# Mutating a minibinder against immunity protein imm6

The starting design was a 70-residue minibinder modelled against immunity protein imm6 from Thermoactinomycetaceae. All structures and effects on binding here were computed from predictions of the interface, and none was measured.

Target, possibly one domain of the protein: MKWIEWVNNVSSDAKAAYALALVEKYMIEIEKYDWFMMVREAIDMCWKWVEEKQYSGDDLYETVDNEEEDGLIYIEGLSFVGDDAYGPQAELIWSCAVDAVLYTARQAYEMRGEAFPQPVGINDDEFMDEEFNQKIKKVNGYKEEWSERLKEYLLENHPTGSDKKIKRDELLKLIS

Starting binder: MFPFLNQEDEKELKEMIREFASEIGLTPEEAKEVMKMYFRLVKAGFGSDEIFRELRELLEEIKEEKRRRR

The binder's N-terminal loop lay across a largely hydrophobic surface, with Phe4 against the target's Leu102, Pro119 and Ile122. Lys14, Ile17 and Arg18 of helix 1 gathered around the target's Phe80. Helix 2 rested Phe39 on the target's Ile73 and Tyr74, while its Arg40 and Lys43 formed salt bridges with Glu69 and Asp65.

Each mutant was compared with the reference, the best design so far, beginning with this one.

## M35A

M35A scored level with the reference. Met35, in helix 2, had leaned on the target's Glu76 and Gly77, whereas alanine only grazed Gly77. The long side chain seemed dispensable, but the mutation was not kept.

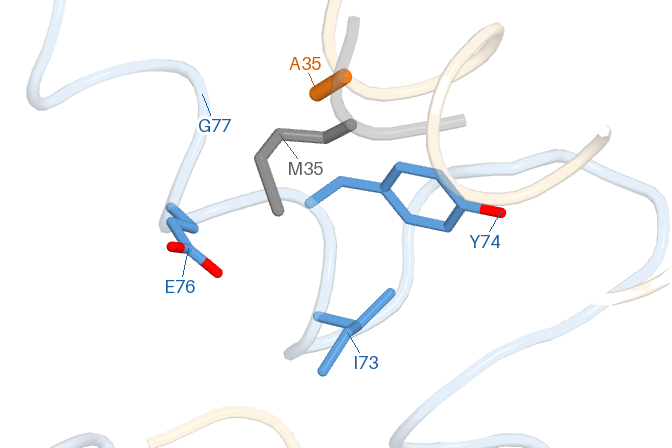
M35A near Ile73, Tyr74, Glu76 and Gly77, with the old side chain gray, the new one orange and target residues blue. These views use one predicted model apiece and draw its polar contacts as dashes; the text goes by what most predictions agree on, which may be fewer bonds.

## M1L + K43H

M1L + K43H was predicted to impair binding and was dropped. Met1 had touched the target's Trp94, and Lys43 had paired with Asp65. Histidine is shorter and mostly uncharged, so it may replace that salt bridge poorly, but the mutant's placement was too uncertain to explain the result.

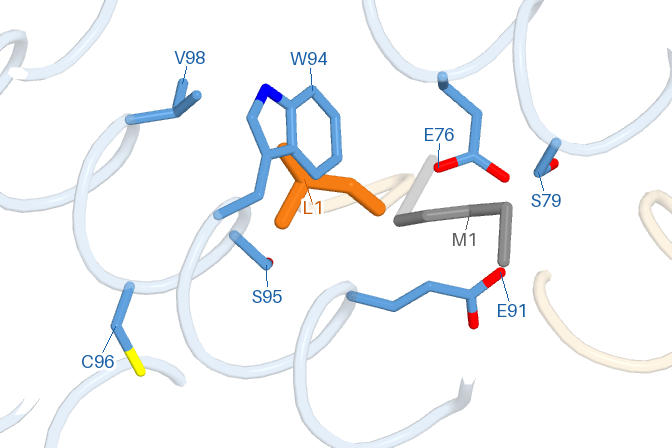
M1L laid onto the earlier design's pose, near the target's Glu76, Ser79, Glu91, Trp94, Ser95, Cys96 and Val98.

## R18F + G45Q

R18F + G45Q left predicted binding about unchanged. Phe18 sat against the target's Phe80 as arginine had, and Gln45, in a loop, just reached Gln118. Neither mutation was retained.

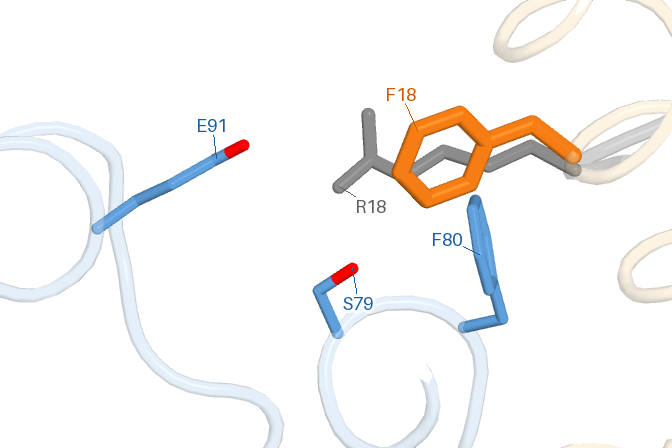
R18F beside the target's Ser79, Phe80 and Glu91.

## M1E + K43Q

M1E + K43Q scored alongside the reference, which stayed. Residue 1 moved from the target's Trp94 to Glu91 and Ser95. Gln43 exchanged the salt bridge for hydrogen bonds to Tyr61 and Asp65 and contact with Pro119, suggesting that a neutral polar side chain could serve there.

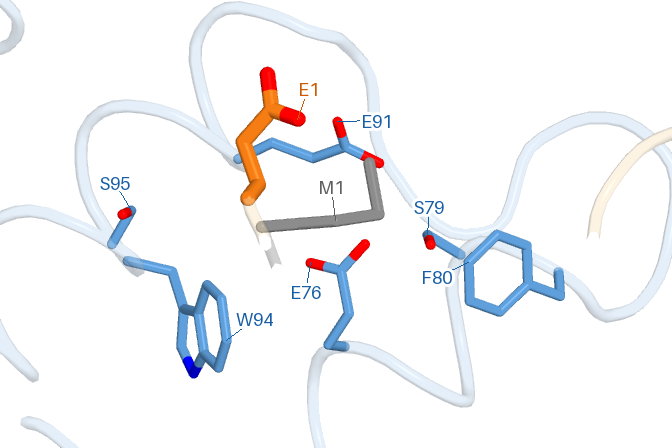
M1E with the target's Glu76, Ser79, Phe80, Glu91, Trp94 and Ser95.

## F39D

F39D made no appreciable difference to predicted binding and was set aside. Aspartate kept the target's Ile73 but lost Tyr74 and brought a negative charge near Asp65, while Arg40 lost its salt bridge. New contacts from the binder's Gln7 and Lys32 may have compensated.

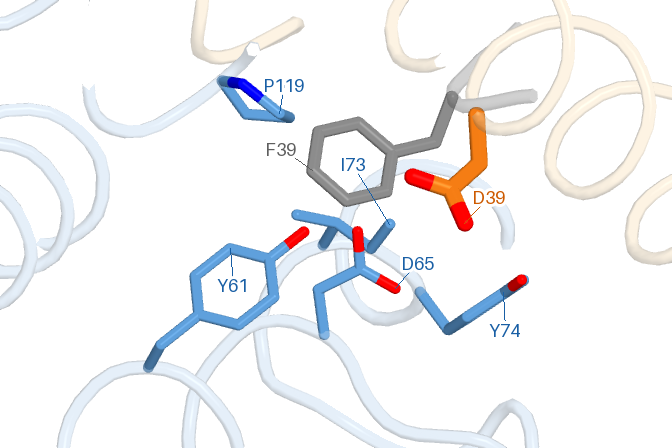
F39D among the target's Tyr61, Asp65, Ile73, Tyr74 and Pro119.

## F2L

F2L scored much like the reference and was not adopted. Leucine held neither of Phe2's contacts, with the target's Glu76 and Phe80, and neighboring Pro3 left Ile73. These loop contacts apparently counted for little in this design.

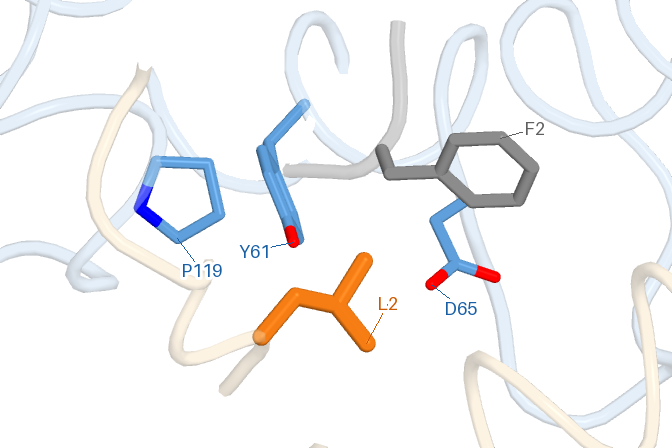
F2L with the old binder laid onto the new pose, near the target's Tyr61, Asp65 and Pro119.

## L26M

With L26M, predicted binding held steady. Leu26, in a loop, had skimmed the target's Phe80 and Val81, and the more flexible methionine settled against Val81. Closer contact brought no clear gain, so leucine stayed.

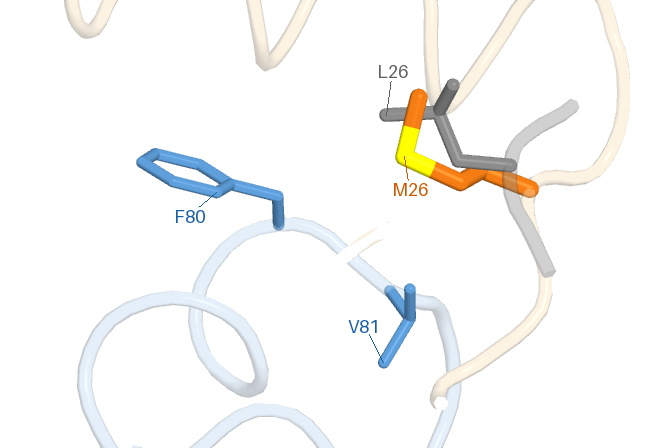
L26M next to the target's Phe80 and Val81.

## Q7E + Y38K

Q7E + Y38K was predicted to improve binding and became the reference. Neither original residue had engaged the target consistently. Lys38, in helix 2, now brushed the target's Glu76, a favorable charge match, although Glu7, in helix 1, approached the like-charged Glu131. The binder's Ala21 met Phe80, while Phe2 and Pro3 lost contacts. Neither mutation could be credited alone.

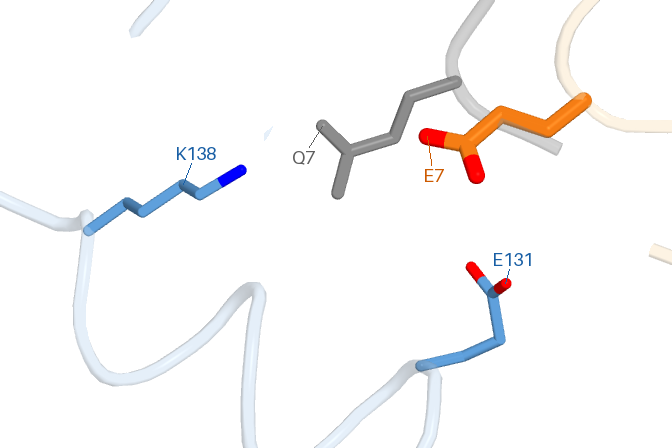
Q7E near the target's Glu131 and Lys138.

## K14V + K36H

K14V + K36H scored far below the reference and was discarded. Val14 still touched the target's Phe80 but could not keep Lys14's salt bridge, by then with Glu76. His36 preserved contact with Glu69 and Tyr74 and added a hydrogen bond to the Glu69 backbone. Removing two positive charges from an acidic interface was a plausible cause.

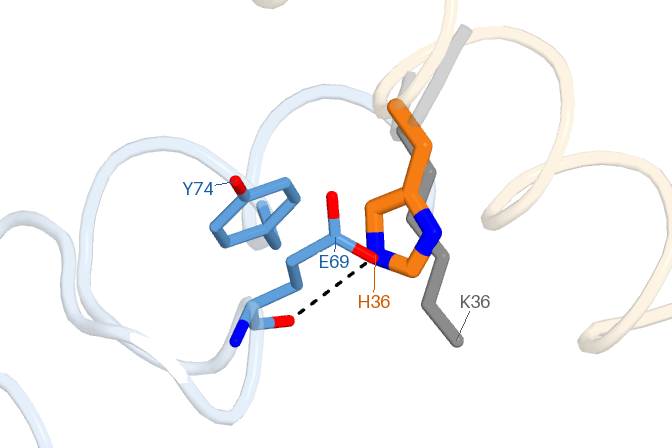
K36H beside the target's Glu69 and Tyr74.

## K36F

K36F was predicted to impair binding, so lysine remained. Phenylalanine covered the same target residues, Glu69 and Tyr74, but the binder's Arg40 lost its salt bridge with Glu69. As with histidine, contact survived without the charge, suggesting that this position needed more than bulk.

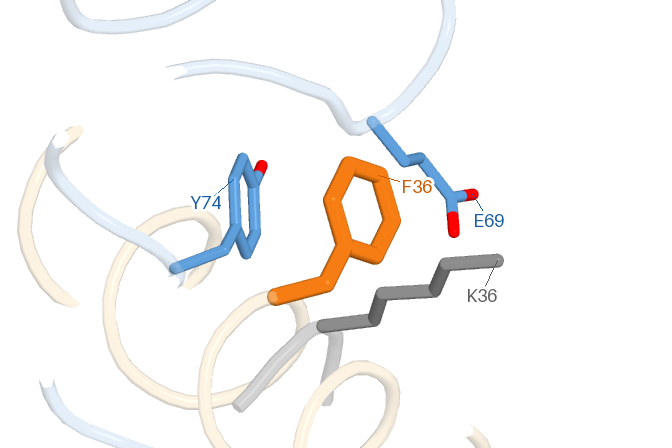
K36F against the target's Glu69 and Tyr74.

## M35A with Glu7 and Lys38 in place

M35A scored above the reference and was carried forward. Trading methionine's contacts with the target's Glu76 and Gly77 for light ones with Tyr74, Gly77 and Phe80, the binder shifted. Phe4 met Ile122, Val34 met Phe80, and Arg18 hydrogen-bonded to the Ser79 backbone, while Lys14's salt bridge and contacts from Ala21 and Pro28 disappeared. The smaller residue may have let the helix reseat, a benefit not seen in the starting sequence.

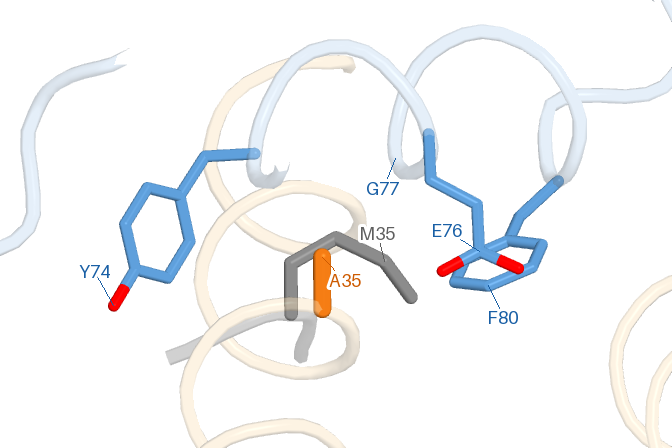
M35A facing the target's Tyr74, Glu76, Gly77 and Phe80.

## K32V

K32V scored on a par with the reference and was not kept. Lys32, in helix 2, had lacked a stable partner, and valine lightly touched the target's Tyr74, Gly77 and Leu78. The binder shifted, with Phe2, Ala31 and Phe39 finding new contacts as Phe4 and Phe39 gave up others.

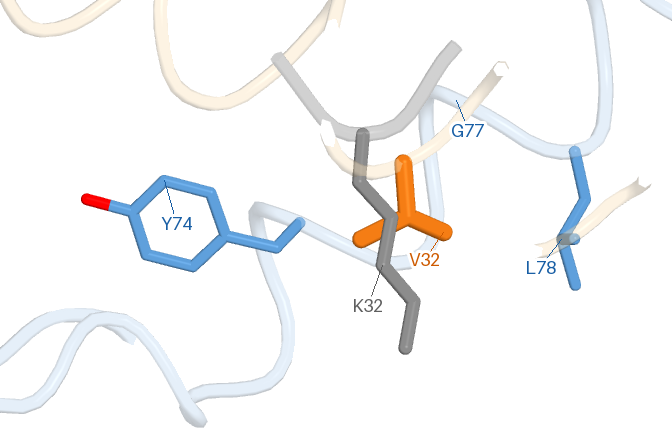
K32V near the target's Tyr74, Gly77 and Leu78.

## F4L + I17V

F4L + I17V fell below the reference and was rejected. Leu4 lost phenylalanine's hold on the target's Ile122, while Val17 stayed against Phe80. Lost hydrophobic contact in the loop was a likely contributor, though both side chains shrank together.

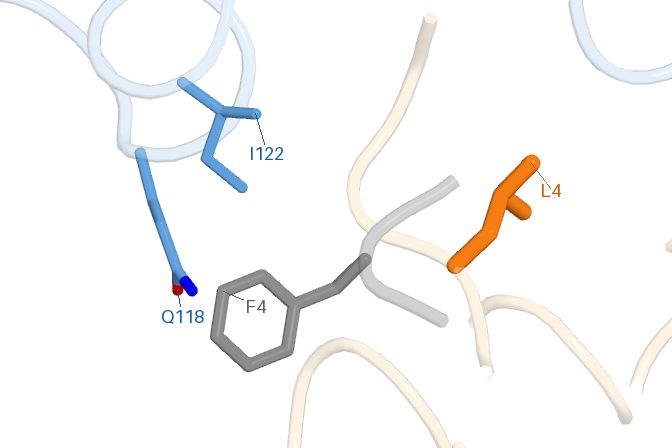
F4L near the target's Gln118 and Ile122.

## E10A

E10A was predicted to improve binding and became the reference. Glu10, in helix 1, had sat near the target's Glu76, and alanine probably relieved that repulsion without making a contact of its own. The binder's Pro3 gained Trp94 and Val98, and Glu7 formed a salt bridge with Lys138, although Ala31 left Gly77.

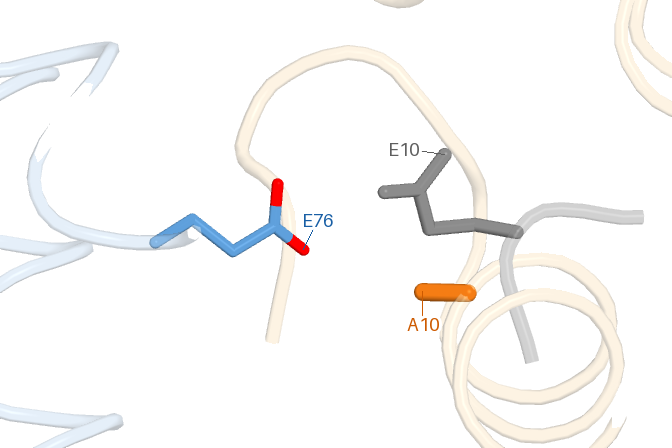
E10A beside the target's Glu76.

## K32V with Ala10 in place

K32V scored below the reference and was dropped. Neither lysine nor valine held a target contact here. The binder's Lys14 gained Phe80, but Met1 left Lys135 and Pro3 left Trp94 and Val98. The local contacts did not explain these distant losses.

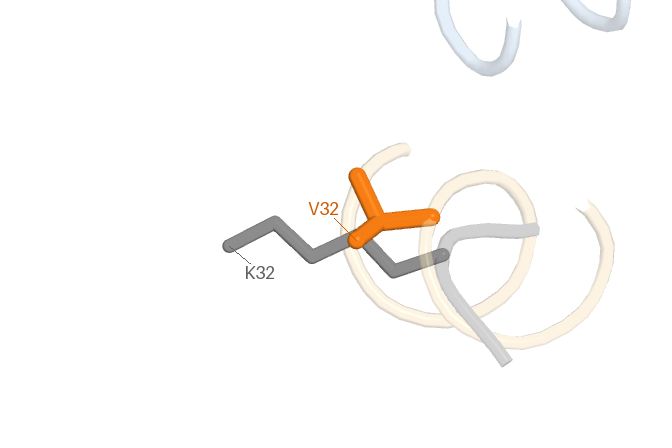
K32V, with no target residue close enough to be drawn.

## What the predictions favor

The best design carried Q7E + E10A + M35A + Y38K and scored far above the start, with a confidently predicted interface.

Its sequence: MFPFLNEEDAKELKEMIREFASEIGLTPEEAKEVAKMKFRLVKAGFGSDEIFRELRELLEEIKEEKRRRR

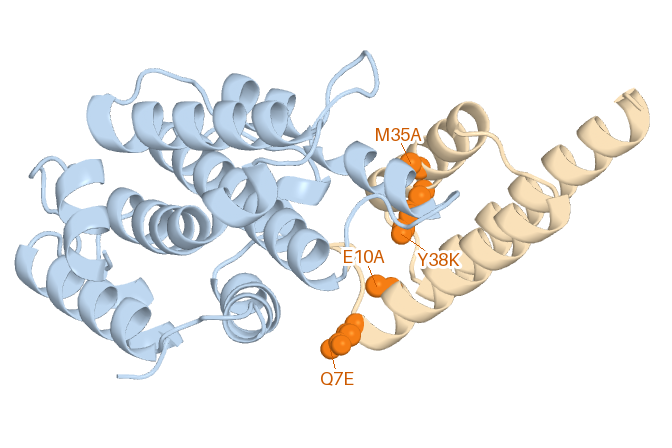
The whole final complex, with the target pale blue, the binder pale orange and side chains that differ from the start as orange spheres.

The predictions favor positive binder residues facing the target's acidic ones. In the best design, Lys14 paired with Glu91, Lys38 with Glu76, Arg40 with Glu69 and Lys43 with Asp65, while Lys36 lay against Glu69 and Tyr74. The binder's Glu7 supplied the reverse pairing, with Lys138.

Hydrophobic residues carried much of the rest. Phe4 lay against the target's Ile73, Leu102, Pro119 and Ile122, Pro3 reached Trp94 and Val98, and Ile17, Ala31 and Val34 surrounded Phe80. Phe39 covered Ile73 and Tyr74, though it had proved replaceable in the starting design. With Glu7 and Lys38 present, a small residue was favored at position 35.

The predictions argue against an acidic residue at binder position 10, replacing Lys36 with an uncharged ring, and shrinking Phe4 and Ile17 together. They also favor retesting neutral mutations as a design changes, since M35A later helped and K32V later hurt.